Client: An asparagine on one of the target's helices sits among several binder side chains, and I'd like to understand the site around it. The target is a bacterial DNA-binding response regulator, and the binder is a 90-residue minibinder.

Target: MCNILMVTDDLALKKNLLTLLNKYFVNVFLLPHATSANKALAIAKTHQPEIVMIDLNLPSEDAFLLPNQLLALHPNLRSIMVDDDANCQHAQTAIRLGAIDYLVQPLIEEEALNSIHRAIISLNQVSLLNHRKEDATATQNETILPMIQYIHSHAFEDINLDSLADFMHLNKNYLCQLFKKEVGMTYIAYLNQFRIEQAKLFLRTTTDKLAVIAEKVGYKDPAYFSRIFKKITGISPHHYRQTYVGDLRTFELQPV

Starting binder: SSDDAEVKRLIRELIDLLERIAGPKERFEEYREHLRISDDQEFFIEQLVNFIEVHGIHKNPEVREILRRILRHLRGNPVIRRIIRDALAQ

Consultant: That is target Asn22, which meets Gln47, Asn50, Phe51, Val54 and His55 on binder helix 3. Binder helix 2 lies against target Phe29, on a strand. All structures and binding effects here are computed estimates, untested by experiment. Each candidate is compared with the template, the best design so far.

Client: Does the binder mutation N50M favour or disfavour binding?

Consultant: It strongly disfavours predicted binding. Binder Asn50 rests against target Leu18 and hydrogen-bonds to Thr19 and Asn22. With methionine, the binder has no reliable placement. Losing the amide's hydrogen bonds is a plausible cause.

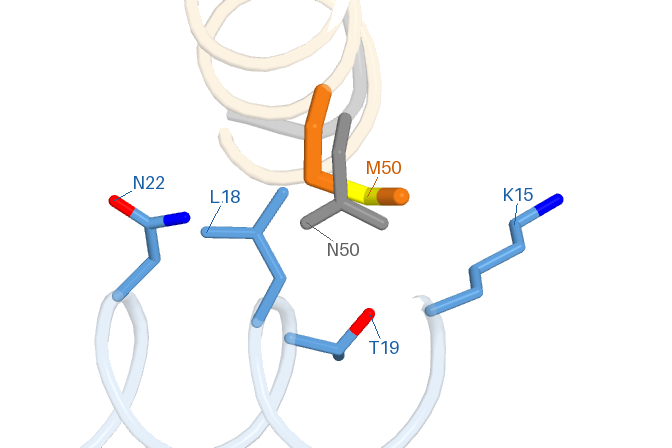
N50M is shown with the old side chain gray, the new one orange, and target Lys15, Leu18, Thr19 and Asn22 blue. Only one of the repeated predictions is pictured each time, with dashes for its possible hydrogen bonds; a bond that most other predictions lack is treated as absent in the text.

Client: Does V54Y make a better or a worse binder?

Consultant: A far worse one, as modelled. Binder Val54 sits against target Asn22, and the tyrosine candidate finds no convincing fit. The ring may be too bulky here.

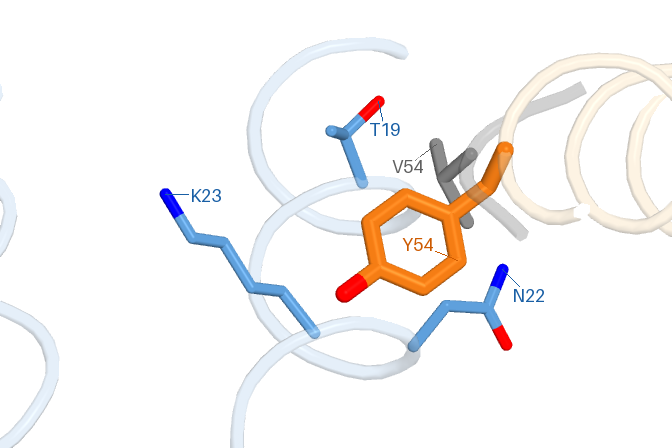
V54Y is shown with target Thr19, Asn22 and Lys23.

Client: Where does E46W with V54L belong: stronger, weaker or unchanged?

Consultant: Much weaker, by prediction. On helix 3, binder Glu46 forms a salt bridge with target Lys14 and touches Leu18. Tryptophan removes that charge, while leucine enlarges the side chain beside target Asn22. The resulting complex is too uncertain to read, and neither mutation can be blamed alone.

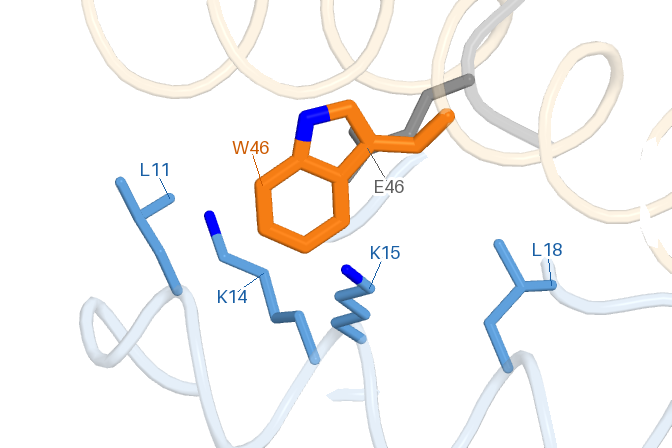
E46W is shown with target Leu11, Lys14, Lys15 and Leu18.

Client: What follows from D40L with E46V?

Consultant: Decline, and a large one is predicted. Binder Asp40, in a loop, only grazes target Pro32, while valine at binder position 46 cannot pair with target Lys14. I suspect the lost salt bridge, but the mutations come together and leave no dependable arrangement to inspect.

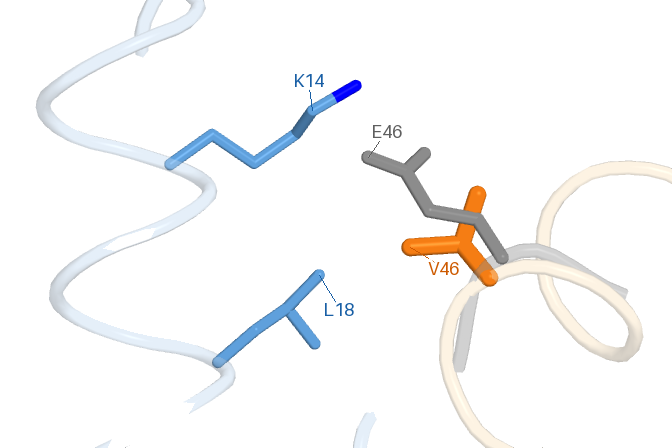
E46V, laid onto the earlier design's pose, is shown with target Lys14 and Leu18.

Client: Is binding favoured by N50M together with F51I?

Consultant: It is heavily disfavoured in the model. Binder Asn50 and Phe51 both contact target Asn22, and without them the docking is uncertain. N50M already fares badly alone, so this shows only that isoleucine fails to rescue it.

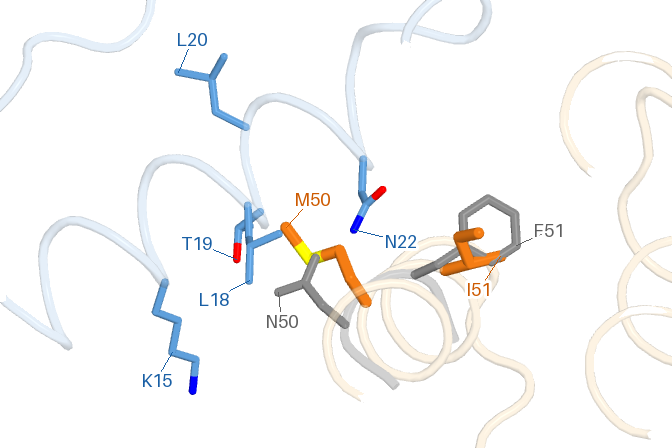
N50M and F51I, laid onto the earlier design's pose, are shown with target Lys15, Leu18, Thr19, Leu20 and Asn22.

Client: Is the candidate with Y31M and H55R better or worse?

Consultant: It is predicted to be far better, and becomes the template. On helix 2, binder Met31 lies against target Phe29, as the tyrosine does. Binder Arg55 keeps histidine's hydrogen bond to the backbone of target Asn22. Elsewhere, binder Phe43 gains target Phe29 and loses Met6, while binder Glu46 and Gln47 lose their packing against target Leu18 and Leu30, respectively.

Flexible methionine may settle better against the ring, and arginine's reach may suit backbone carbonyls. Still, the contacts don't explain so large a gain, and neither mutation earns sole credit.

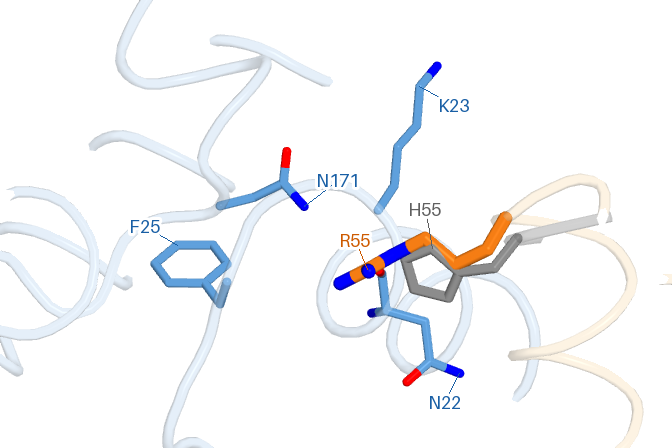
H55R is shown with target Asn22, Lys23, Phe25 and Asn171.

Client: How would you sort P24M: stronger, weaker or no change?

Consultant: Stronger, as computed, so Met24 joins the template. Both proline and methionine at this binder loop position touch target Val26, and binder Arg27 now also meets target Met1. A longer hydrophobic side chain may cover the valine better, or removing proline may relax the loop.

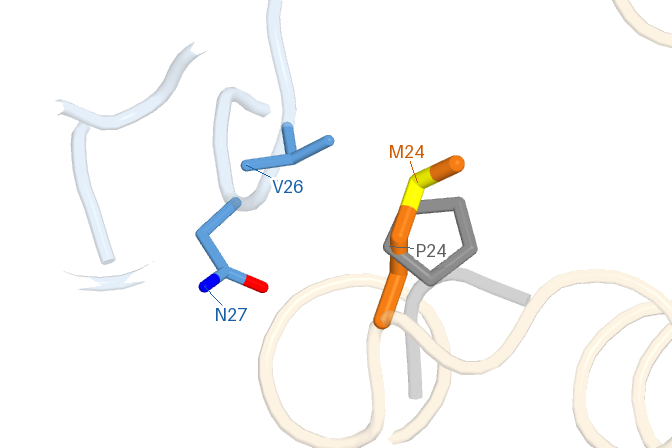
P24M is shown with target Val26 and Asn27.

Client: What is your brief verdict on E30D?

Consultant: A steep predicted decline. Binder Glu30, on helix 2, lies against target Phe29, whereas aspartate only brushes Met1, Asn3 and Phe29. The charge is the same but the side chain is one carbon shorter, which suggests that reach matters.

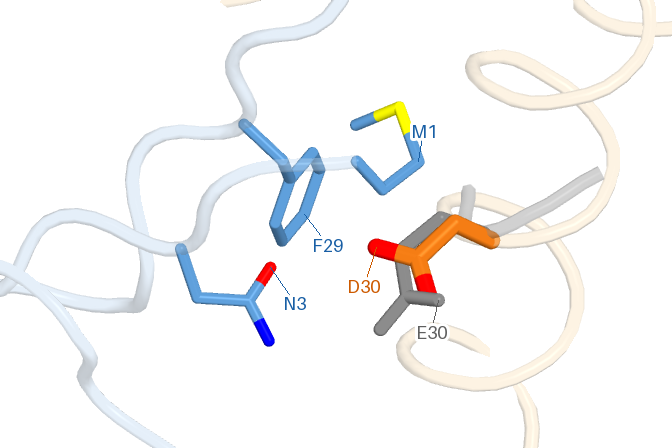
E30D is shown with target Met1, Asn3 and Phe29.

Client: Does N50D with F51I favour binding or disfavour it?

Consultant: It is expected to disfavour it greatly. Yet binder Asp50 keeps the contact with target Leu18 and the hydrogen bonds to Thr19 and Asn22, and adds a salt bridge to Lys15. Binder Ile51 still touches target Asn22. Binder Arg27 trades target Met1 for a hydrogen bond to the Phe25 backbone, and binder Val54 loses target Thr19.

Those contacts don't account for the drop. Partly burying a charge could be costly, as could losing the aromatic ring, and this pair cannot separate the two.

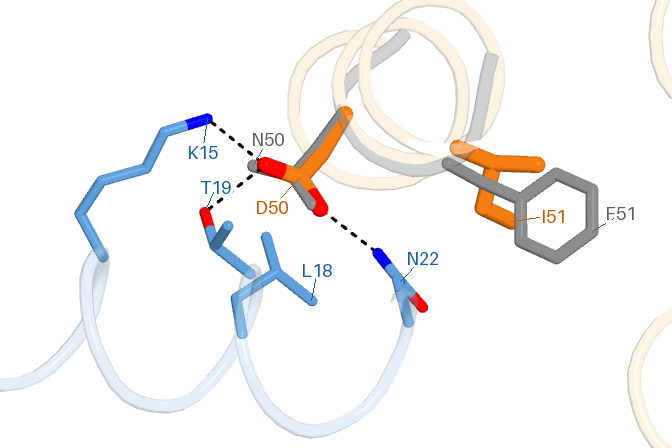
N50D and F51I are shown with target Lys15, Leu18, Thr19 and Asn22.

Client: Do R27W and R55T give a better or a worse binder?

Consultant: Neither; predicted binding stays comparable, and the template stands. On helix 2, binder Arg27 touches target Met1 and hydrogen-bonds to Asn22. Tryptophan instead covers target Met1 and Phe29 and bonds to the Val28 backbone. Binder Thr55 makes no lasting contact, giving up arginine's bonds to the backbones of target Asn22 and Phe25. Binder Met24 and His34 also lose their packing on target Val26 and His47, respectively. Gains and losses may cancel.

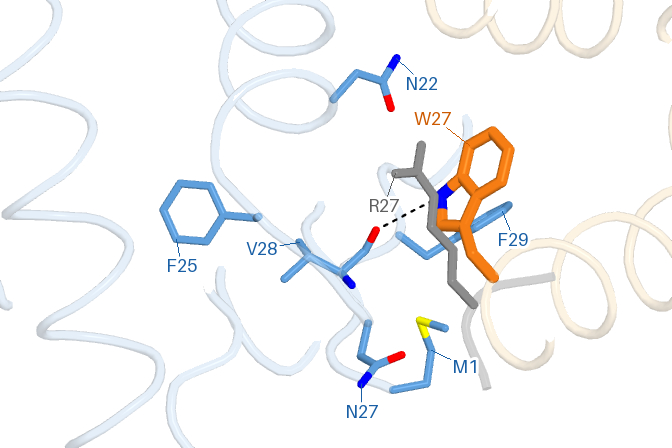
R27W is shown with target Met1, Asn22, Phe25, Asn27, Val28 and Phe29.

Client: Which bin takes N50R: stronger, weaker or unchanged?

Consultant: Far weaker in the prediction, with no trustworthy bound position. Arginine can donate hydrogen bonds, but it is long and charged, and probably cannot fit against target Leu18, Thr19 and Asn22 as the compact, neutral asparagine does.

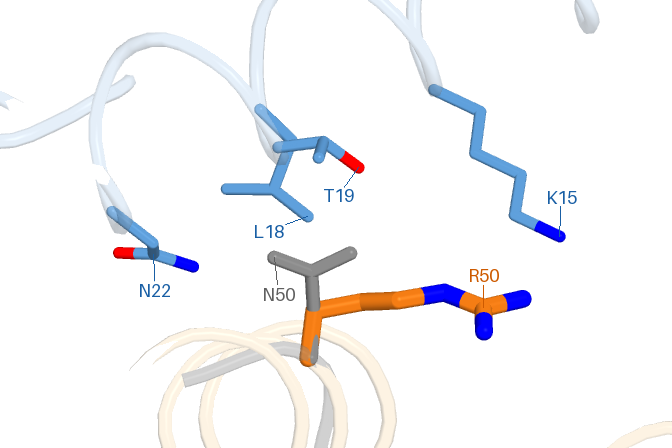
N50R, laid onto the earlier design's pose, is shown with target Lys15, Leu18, Thr19 and Asn22.

Client: In short, what effect does R27K have?

Consultant: Essentially none is predicted, so the template keeps arginine. Lysine exchanges the contacts with target Met1 and Asn22 for a hydrogen bond to the Val28 backbone, and binder Gln47 loses target Leu18. It looks like a roughly even trade between flexible, positive side chains.

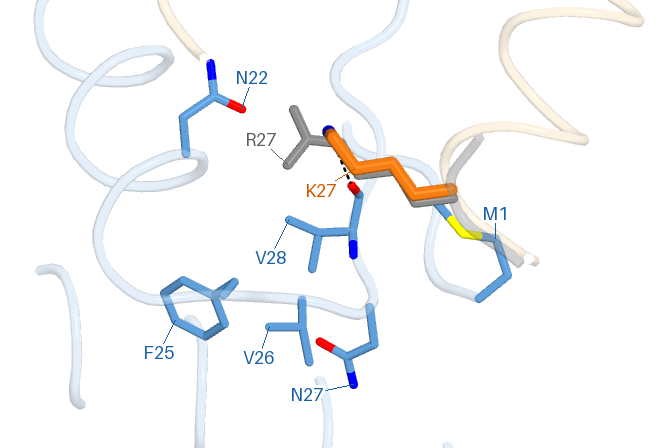
R27K is shown with target Met1, Asn22, Phe25, Val26, Asn27 and Val28.

Client: Is binding favoured or disfavoured by R27Y?

Consultant: Favoured, according to the model, and Tyr27 enters the template. It gives up the hydrogen bond to target Asn22 but lies against Met1, Val28 and Phe29. An aromatic ring seems to suit this nonpolar patch. Tryptophan reaches it too, though any benefit there may be masked by the accompanying R55T.

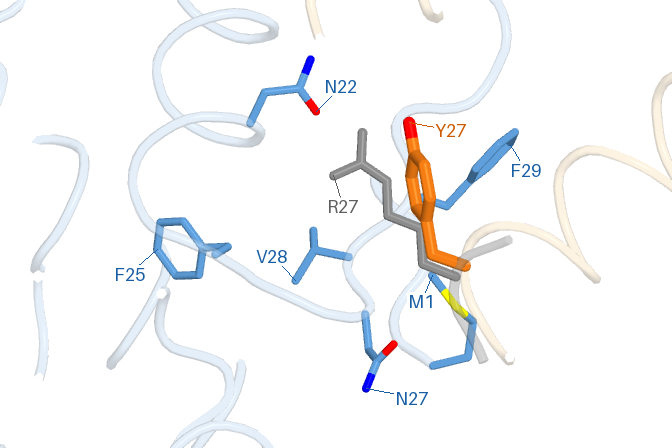
R27Y is shown with target Met1, Asn22, Phe25, Asn27, Val28 and Phe29.

Client: Does E46T leave the binder better or worse?

Consultant: Worse, by prediction. Binder Glu46's salt bridge with target Lys14 gives way to a faint touch on Leu18, although binder Glu26 picks up target Asn27. Short, neutral threonine cannot replace the charge pair, which probably explains the loss and fits the other candidates lacking Glu46.

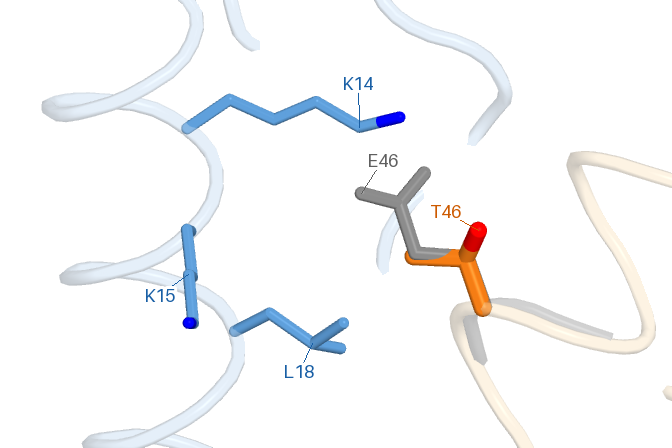
E46T is shown with target Lys14, Lys15 and Leu18.

Client: Which design comes out best overall?

Consultant: The template carrying P24M, R27Y, Y31M and H55R. It is predicted to bind far better than the start, with a confidently modelled interface.

Its sequence: SSDDAEVKRLIRELIDLLERIAGMKEYFEEMREHLRISDDQEFFIEQLVNFIEVRGIHKNPEVREILRRILRHLRGNPVIRRIIRDALAQ

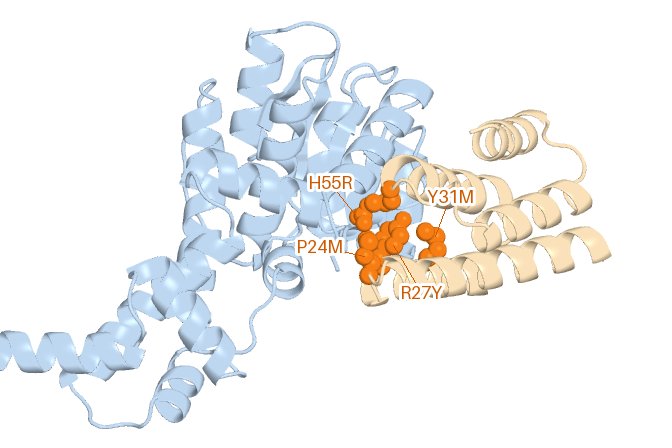
The whole final complex is shown with the target pale blue, the binder pale orange, and side chains that differ from the start as orange spheres.

Client: What does this target want from a binder?

Consultant: On binder helix 3, the predictions favour precise polar contacts: a compact, neutral Asn50 for target Thr19 and Asn22, and an acidic Glu46 for target Lys14. Binder Arg55 supplies a long hydrogen-bond donor for the target backbone at Asn22 and Phe25, though its gain appears only alongside Met31. Binder Phe51 and Val54 pack around target Asn22. Binder Phe43 and Gln47 also line the interface, but no candidate varies them.

On binder helix 2 and the preceding loop, they favour packing: aromatic Tyr27, long Glu30 and hydrophobic Met31 around target Phe29, with binder Met24 against target Val26.

They argue against replacing binder Asn50, shortening Glu30, removing Glu46's charge or putting a bulky ring at position 54. An added salt bridge is no guarantee of better predicted binding.